# Fitting a nanobody to an anti-sigma factor antagonist

How do you cover a greasy patch that has charges around its rim? On this anti-sigma factor antagonist from the FCB group of bacteria, Ile63, Ala64, Tyr66 and Val97 offer nonpolar surface, while Arg30, Lys70 and Arg93 carry positive charge. A binder must accommodate both.

The target: MKLEIKPSGDATVLELSGDVTDVSDSGLMRETVHKLAEQGKTKVVADLGNVGLMNSLGIGMLIASYTTLKNKAGDLKLANITDRIKSLLVITRLLTVFDCYDSVNEAVRSFKK

The starting nanobody: EVQLVESGGGVVQPGGSLRLSCVASRISFDLLLVAWYRQTPGNQRDWLATIYLNIFMNYADSVKGRFTVSRDNAKNTVYLQMNSLRPEDTALYYCRDFKRDYWGQGTLVTVSS

Predicted structure:
Amino acid sequence: MKLEIKPSGDATVLELSGDVTDVSDSGLMRETVHKLAEQGKTKVVADLGNVGLMNSLGIGMLIASYTTLKNKAGDLKLANITDRIKSLLVITRLLTVFDCYDSVNEAVRSFKK
Amino acid sequence: EVQLVESGGGVVQPGGSLRLSCVASRISFDLLLVAWYRQTPGNQRDWLATIYLNIFMNYADSVKGRFTVSRDNAKNTVYLQMNSLRPEDTALYYCRDFKRDYWGQGTLVTVSS
Repeated sequence: MKLEIKPSGDATVLELSGDVTDVSDSGLMRETVHKLAEQGKTKVVADLGNVGLMNSLGIGMLIASYTTLKNKAGDLKLANITDRIKSLLVITRLLTVFDCYDSVNEAVRSFKK
Repeated sequence: EVQLVESGGGVVQPGGSLRLSCVASRISFDLLLVAWYRQTPGNQRDWLATIYLNIFMNYADSVKGRFTVSRDNAKNTVYLQMNSLRPEDTALYYCRDFKRDYWGQGTLVTVSS
């Protein structure tokens, strides 16, 4: 898994690419989100458009990152989810927990009050 | 309209155990992703544990190995089992539903000799 950090308005966009299948992938995302939260950058969008396989470690990564941001009055929003990722969120019943958007721009705009 | 209700707090000696419960005020509200927090006077609420259904649990380092979060699906109830209690565990304990950001009013735990 590769992870790139891009600011976008009030939000921070995390562009993920590759597979999310091992402990190092989960650790990288969780550490990145923790540092953002400490910096007060608590409005985060995960761009999943280039993510391939995601297993239970990937799901745990998303839950842990989400709770870290919510603990700082922020949020983790998901953008560009593929049919594979959407099916995984349906099976795990997380589609009702995460706010999912068709594009990064829509996700970023959703943070505006 | 929906409130979370914590119960099970009380006075216990060091080394003792308590089990806290969290339910929703409306039976139709499914507790999917829930966390426990505690708060001492003059301090921010500290995150303790998160549970997603019965399949993902994550703990703060300060309570790992002593506290266990669990869920009874039939009763739609989330539990926090607290073992090996210490005086520093004295606090008001809250549960939180992450999707709707609902909180309870808390249940007091006092650990004293």

Every structure and change in binding here comes from computation, with nothing measured. Numbering runs sequentially along each chain, without an antibody scheme. Each round swaps nanobody residues in the current lead, the best design so far.

## Tyrosine in place of Asn58

Asn58, in CDR2, only grazes the target's Arg30. What would you expect tyrosine to do to binding, if anything?

Strengthen it, the prediction says, and this becomes the current lead. Tyr58 rests against the target's Ala64 and hydrogen-bonds to Thr67, probably helped by its longer reach.

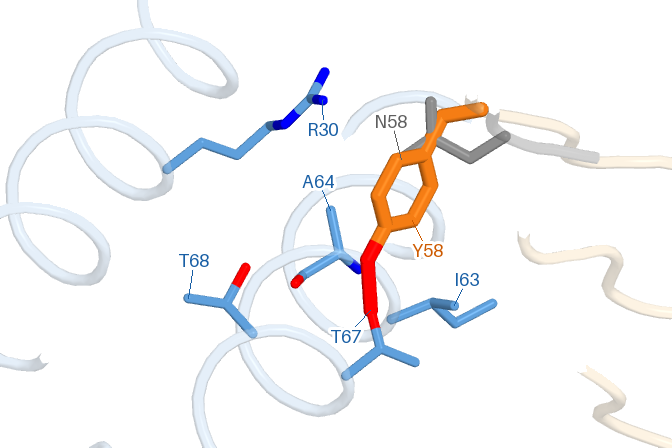
Tyrosine (orange) in place of Asn58 (gray), with target residues including Arg30, Ala64 and Thr67 in blue. These views use one predicted model apiece and draw its polar contacts as dashes; some don't hold up in repeat predictions, and the text doesn't count them.

## Isoleucine in place of Leu32, glutamate in place of Tyr58

Leu32, in CDR1, lies against the target's Arg93 and Val97, and Tyr58 has the contacts we just saw. Change both: gain, loss or wash?

A predicted gain, and both swaps carry forward. Ile32 keeps only Arg93, while Glu58 trades its predecessor's contacts for a salt bridge with the target's Arg30. The charge pairing may help, but we cannot divide the credit.

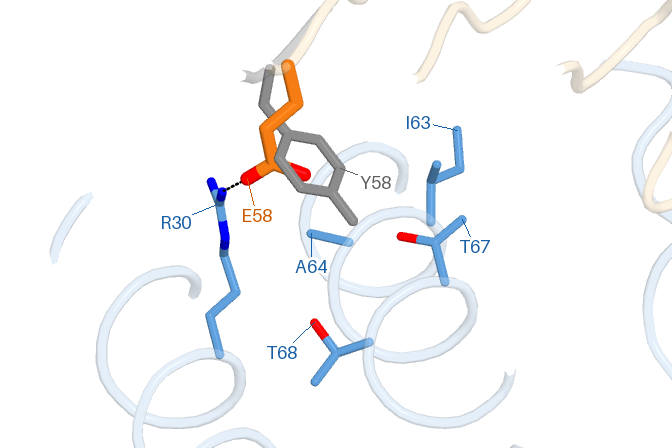
Glutamate in place of Tyr58, with the target's Arg30, Ala64 and Thr67.

## Arginine in place of Glu58, aspartate in place of Lys99

Glu58 holds that bridge, and Lys99, in CDR3, brushes the target's Thr96 and Val97. Is reversing both charges likely to strengthen binding?

No, predicted binding is far weaker, and no reliable arrangement of the complex emerges. Arg58 may repel the target's Arg30, and the new aspartate may repel the target's Asp99.

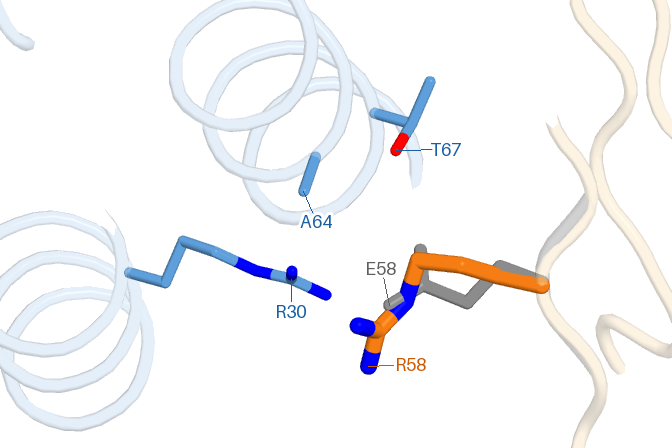
Arginine in place of Glu58, overlaid on the earlier pose with the target's Arg30, Ala64 and Thr67.

## Serine in place of Thr50, leucine in place of Glu58

Thr50, in CDR2, makes slight contact with the target's Thr67, and Glu58 still pairs with Arg30. Are these swaps favourable or unfavourable?

Unfavourable, by prediction. Ser50 remains marginal, and Leu58 settles on the target's Ala64 without a salt bridge. The nanobody's Trp47 gains the target's Thr67 as the nanobody's Phe98 loses it. Either swap could be responsible.

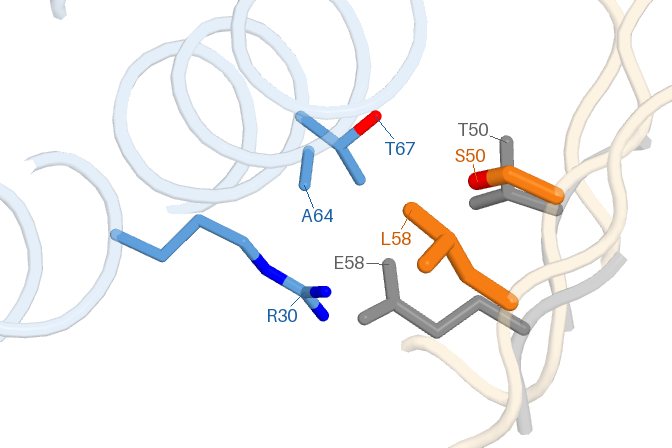
Serine in place of Thr50 and leucine in place of Glu58, with the target's Arg30, Ala64 and Thr67.

## Glycine in place of Leu53

Leu53, in CDR2, hardly meets the target's Arg93. What do you expect from removing its side chain?

Much weaker predicted binding. Gly53 skims the target's Thr92 and Leu94. The nanobody gains contacts with Val97 and Arg93, but its Tyr37 and Trp47 stop packing against Asn71, and its Tyr52 loses a hydrogen bond to the Thr92 backbone. Perhaps glycine loosens the loop and lets the binder shift.

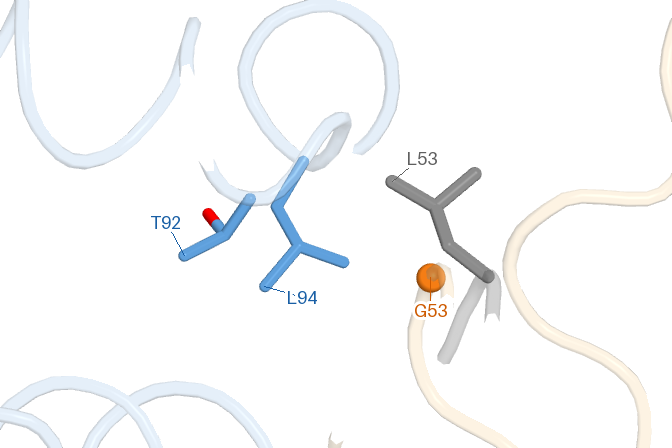
Glycine in place of Leu53, with the old binder overlaid on the new pose near the target's Thr92 and Leu94.

## Glutamate in place of both Arg96 and Asp101

In CDR3, Arg96 hydrogen-bonds to the target's Asn71 and sits near the similarly charged Lys70. Asp101 has no lasting partner. Gain, loss or wash?

A large predicted loss. The nanobody docks differently, with Glu96 bridging to the target's Arg30 and Glu101 still unpartnered. An acid near Lys70 sounds sensible, but the pair of swaps apparently undermines the original fit.

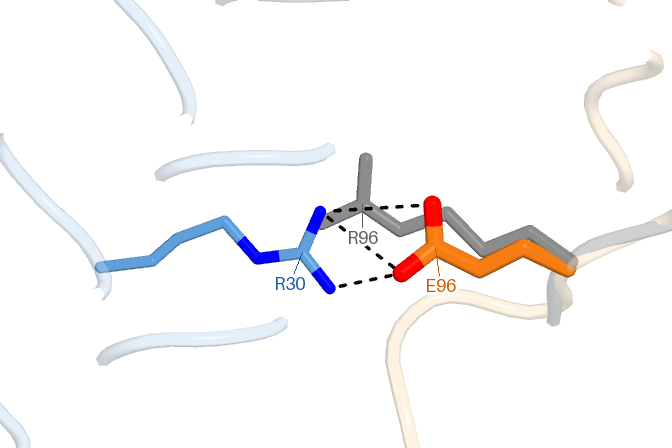
Glutamate in place of Arg96, with the old binder overlaid on the new pose near the target's Arg30.

## Aspartate in place of Tyr52

Tyr52, in CDR2, lies against the target's Ile63 and Leu94 and hydrogen-bonds to the Thr92 backbone. Is aspartate likely to strengthen binding?

Yes, the model predicts so, and this becomes the current lead. Asp52 retains only Ile63. However, the nanobody's Ile32 and Leu33 now reach the target's Val97, and its Asp30 packs against Arg93, although its Phe98 leaves Thr67. Removing the ring may let CDR1 settle closer.

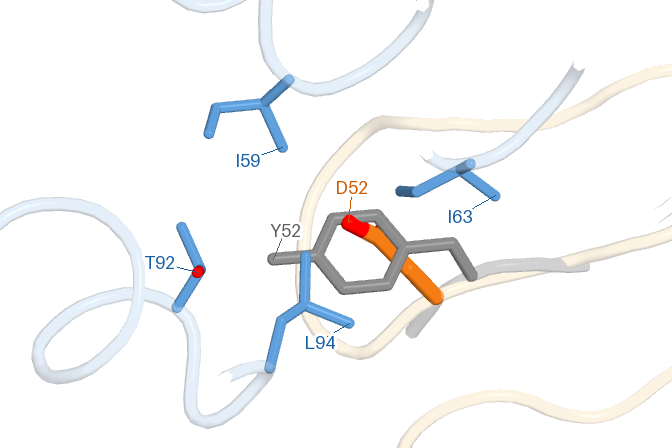
Aspartate in place of Tyr52, with the target's Ile63, Thr92 and Leu94.

## Glutamine in place of Glu58

Glu58 pairs with the target's Arg30, and glutamine offers the same shape without the charge. Favourable or unfavourable?

Neither; the prediction looks neutral, so Glu58 stays. Gln58 leans on the target's Ala64 instead, which suggests that the salt bridge is replaceable.

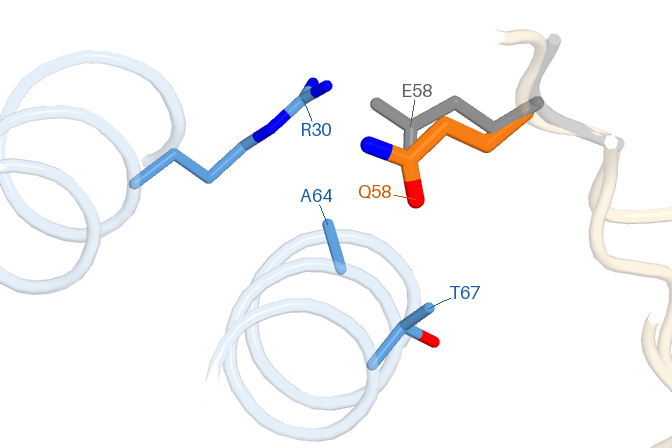
Glutamine in place of Glu58, with the target's Arg30, Ala64 and Thr67.

## Leucine in place of Phe98

The nanobody's Phe98, in CDR3, rests on the target's Tyr66 and Lys70. What should leucine do?

It is predicted to strengthen binding, and it joins the current lead. Leu98 contacts the target's Thr67 and hydrogen-bonds through its backbone to Lys70. The nanobody's Arg96 packs against Lys70 and bonds to its backbone, while Asn54 bonds to the target's Thr92 backbone. Some packing on the target's Arg93 and Thr96 is lost. The smaller side chain probably lets CDR3 approach the helix.

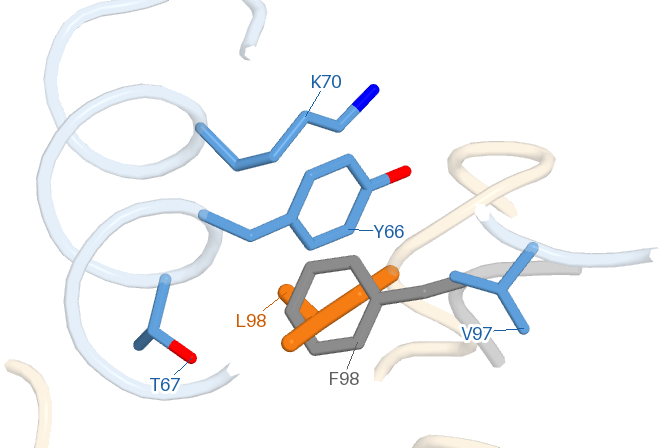
Leucine in place of Phe98, with the target's Tyr66, Thr67, Lys70 and Val97.

## Glycine in place of Asp52, asparagine in place of Arg96

Asp52 touches the target's Ile63, and Arg96 holds Lys70 despite their like charges. Gain, loss or wash?

A computed loss. Neither new residue keeps a steady contact. Despite some gains elsewhere, the nanobody's Asn54 loses its hydrogen bond and Phe56 slips off the target's Gly60 and Ala64. Shortening both side chains may remove too much support.

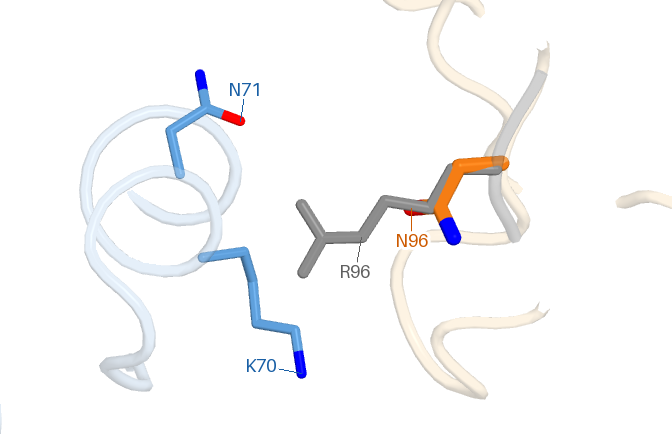
Asparagine in place of Arg96, with the target's Lys70 and Asn71.

## Isoleucine in place of Leu53, serine in place of Ile55

Leu53 now lies against the target's Arg93, while Ile55, also in CDR2, grazes Ser56. Is this pair likely to strengthen binding?

No, it is predicted to be neutral, and the current lead stands. Ile53 keeps Arg93, and Ser55 has no steady partner, so position 55 seems to contribute little.

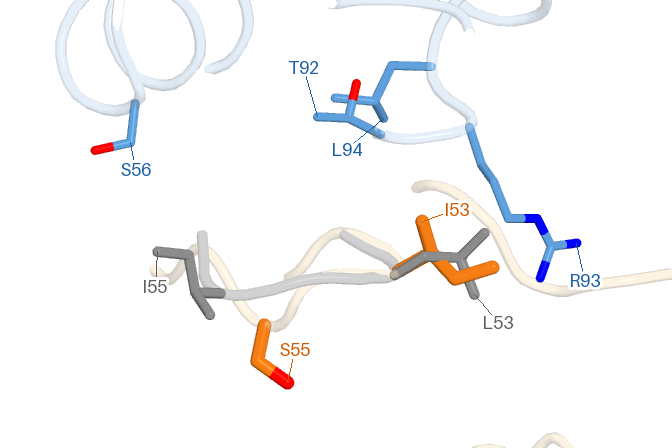
Isoleucine in place of Leu53 and serine in place of Ile55, with the target's Ser56, Thr92 and Arg93.

## Tyrosine in place of Leu53

Now put an aromatic ring where Leu53 meets the target's Arg93. Favourable or unfavourable?

Neither, by the model, so leucine stays. Tyr53 keeps the packing and adds a hydrogen bond to Arg93, while the nanobody's Arg96 stops packing against Lys70. The new bond may merely replace one with water.

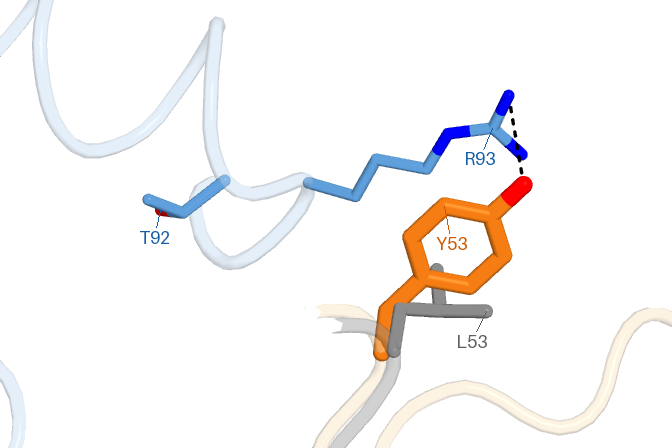
Tyrosine in place of Leu53, with the target's Thr92 and Arg93.

## Valine in place of Leu53

What would you expect from shortening Leu53 by one carbon where it meets the target's Arg93?

Probably nothing: predicted binding holds, and the swap is not kept. Valine still reaches Arg93. This position seems to need a side chain without being fussy about size.

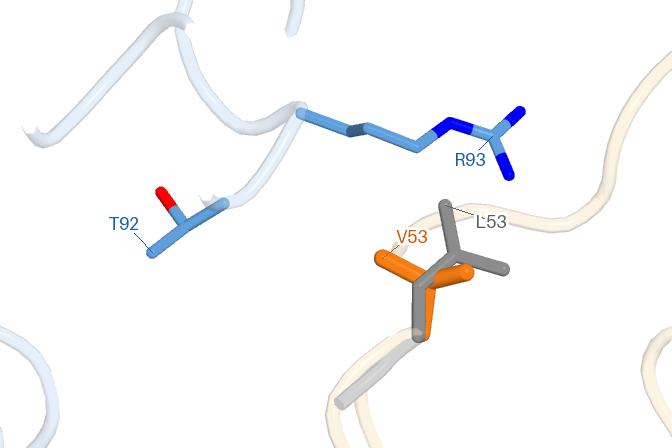
Valine in place of Leu53, with the target's Thr92 and Arg93.

## Aspartate in place of Glu58

Glu58 bridges to the target's Arg30. With a shorter acid, is it gain, loss or wash?

A predicted wash, so glutamate remains. Asp58 makes the same bridge, perhaps because arginine is flexible enough to meet either.

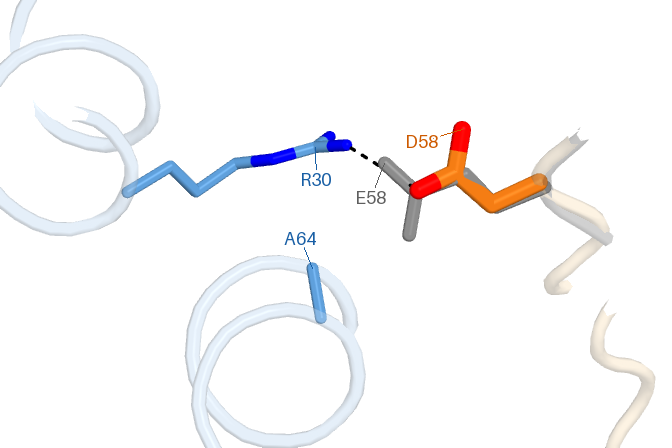
Aspartate in place of Glu58, with the target's Arg30 and Ala64.

## Glutamate in place of Phe56

Phe56, in CDR2, covers the target's Gly60, Ile63 and Ala64. Is glutamate likely to strengthen binding?

No, it is predicted to weaken it. Glu56 keeps only Ile63, and new contacts elsewhere do not compensate. A charge is probably a poor substitute for a flat ring on this nonpolar stretch of helix.

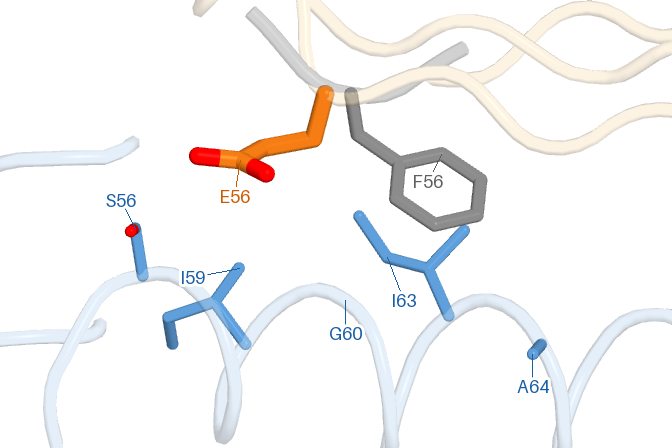
Glutamate in place of Phe56, with the target's Gly60, Ile63 and Ala64.

## Asparagine in place of Asp52, lysine in place of Leu98

Asp52 touches the target's Ile63, and Leu98 engages Thr67 and Lys70. Favourable or unfavourable?

Strongly unfavourable in the prediction, which finds no dependable way to dock the nanobody. Both swaps make it more positive, and Lys98 may repel the target's Lys70, though neither swap is tested alone.

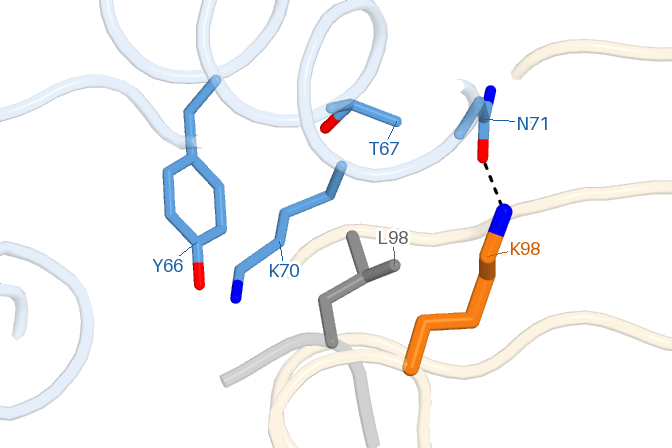
Lysine in place of Leu98, with the target's Tyr66, Thr67, Lys70 and Asn71.

## Tryptophan in place of Leu33

Leu33, in CDR1, nestles among the target's Ile63, Tyr66 and Val97. What should tryptophan do?

Weaken binding greatly, the model says. Trp33 keeps those partners and adds the target's Phe98, but the nanobody's Asp30 and Asp101 lose their salt bridges to Arg93 and Lys70. The bulky ring may prop the interface open.

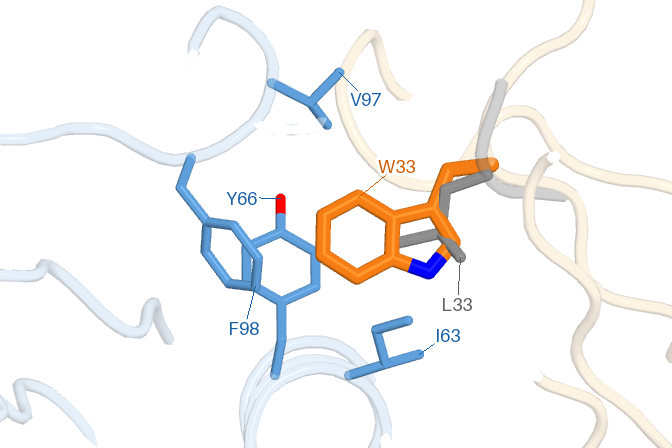
Tryptophan in place of Leu33, with the target's Ile63, Tyr66, Val97 and Phe98.

## What this target wants

The best design carries isoleucine in place of Leu32, aspartate in place of Tyr52, glutamate in place of Asn58 and leucine in place of Phe98. It is predicted to bind far better than the start, with a confidently modelled interface.

Its sequence: EVQLVESGGGVVQPGGSLRLSCVASRISFDLILVAWYRQTPGNQRDWLATIDLNIFMEYADSVKGRFTVSRDNAKNTVYLQMNSLRPEDTALYYCRDLKRDYWGQGTLVTVSS

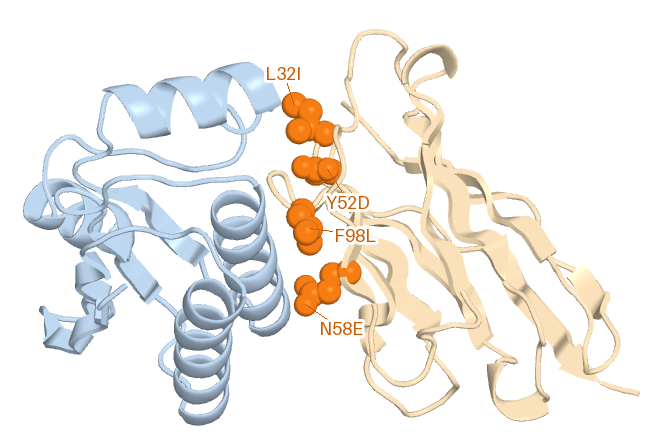
The final complex, with the target pale blue, the nanobody pale orange and the changed side chains as orange spheres.

The predictions favor nonpolar cover for the target's helix and neighbouring loop: the nanobody's Leu33 on Ile63, Tyr66 and Val97, its Phe56 on Gly60, Ile63 and Ala64, and its Leu98 on Thr67. Framework residues Tyr37 and Trp47, never varied, hold the target's Asn71.

At the rim, the modelled nanobody pairs its Asp30, Glu58 and Asp101 with the target's Arg93, Arg30 and Lys70, and its Lys99 with the target's Asp99, while its Arg96 bonds to the Lys70 backbone. Position 58 accepts either acid or glutamine, and position 53 accepts leucine, isoleucine, valine or tyrosine.

The predictions also favor less bulk at nanobody positions 52 and 98, where aspartate and leucine beat aromatic rings. They argue against tryptophan at 33, glycine at 53 and glutamate at 56. More tentatively, since these came in paired swaps, they argue against replacing Arg96 or putting positive charge at 58 or 98.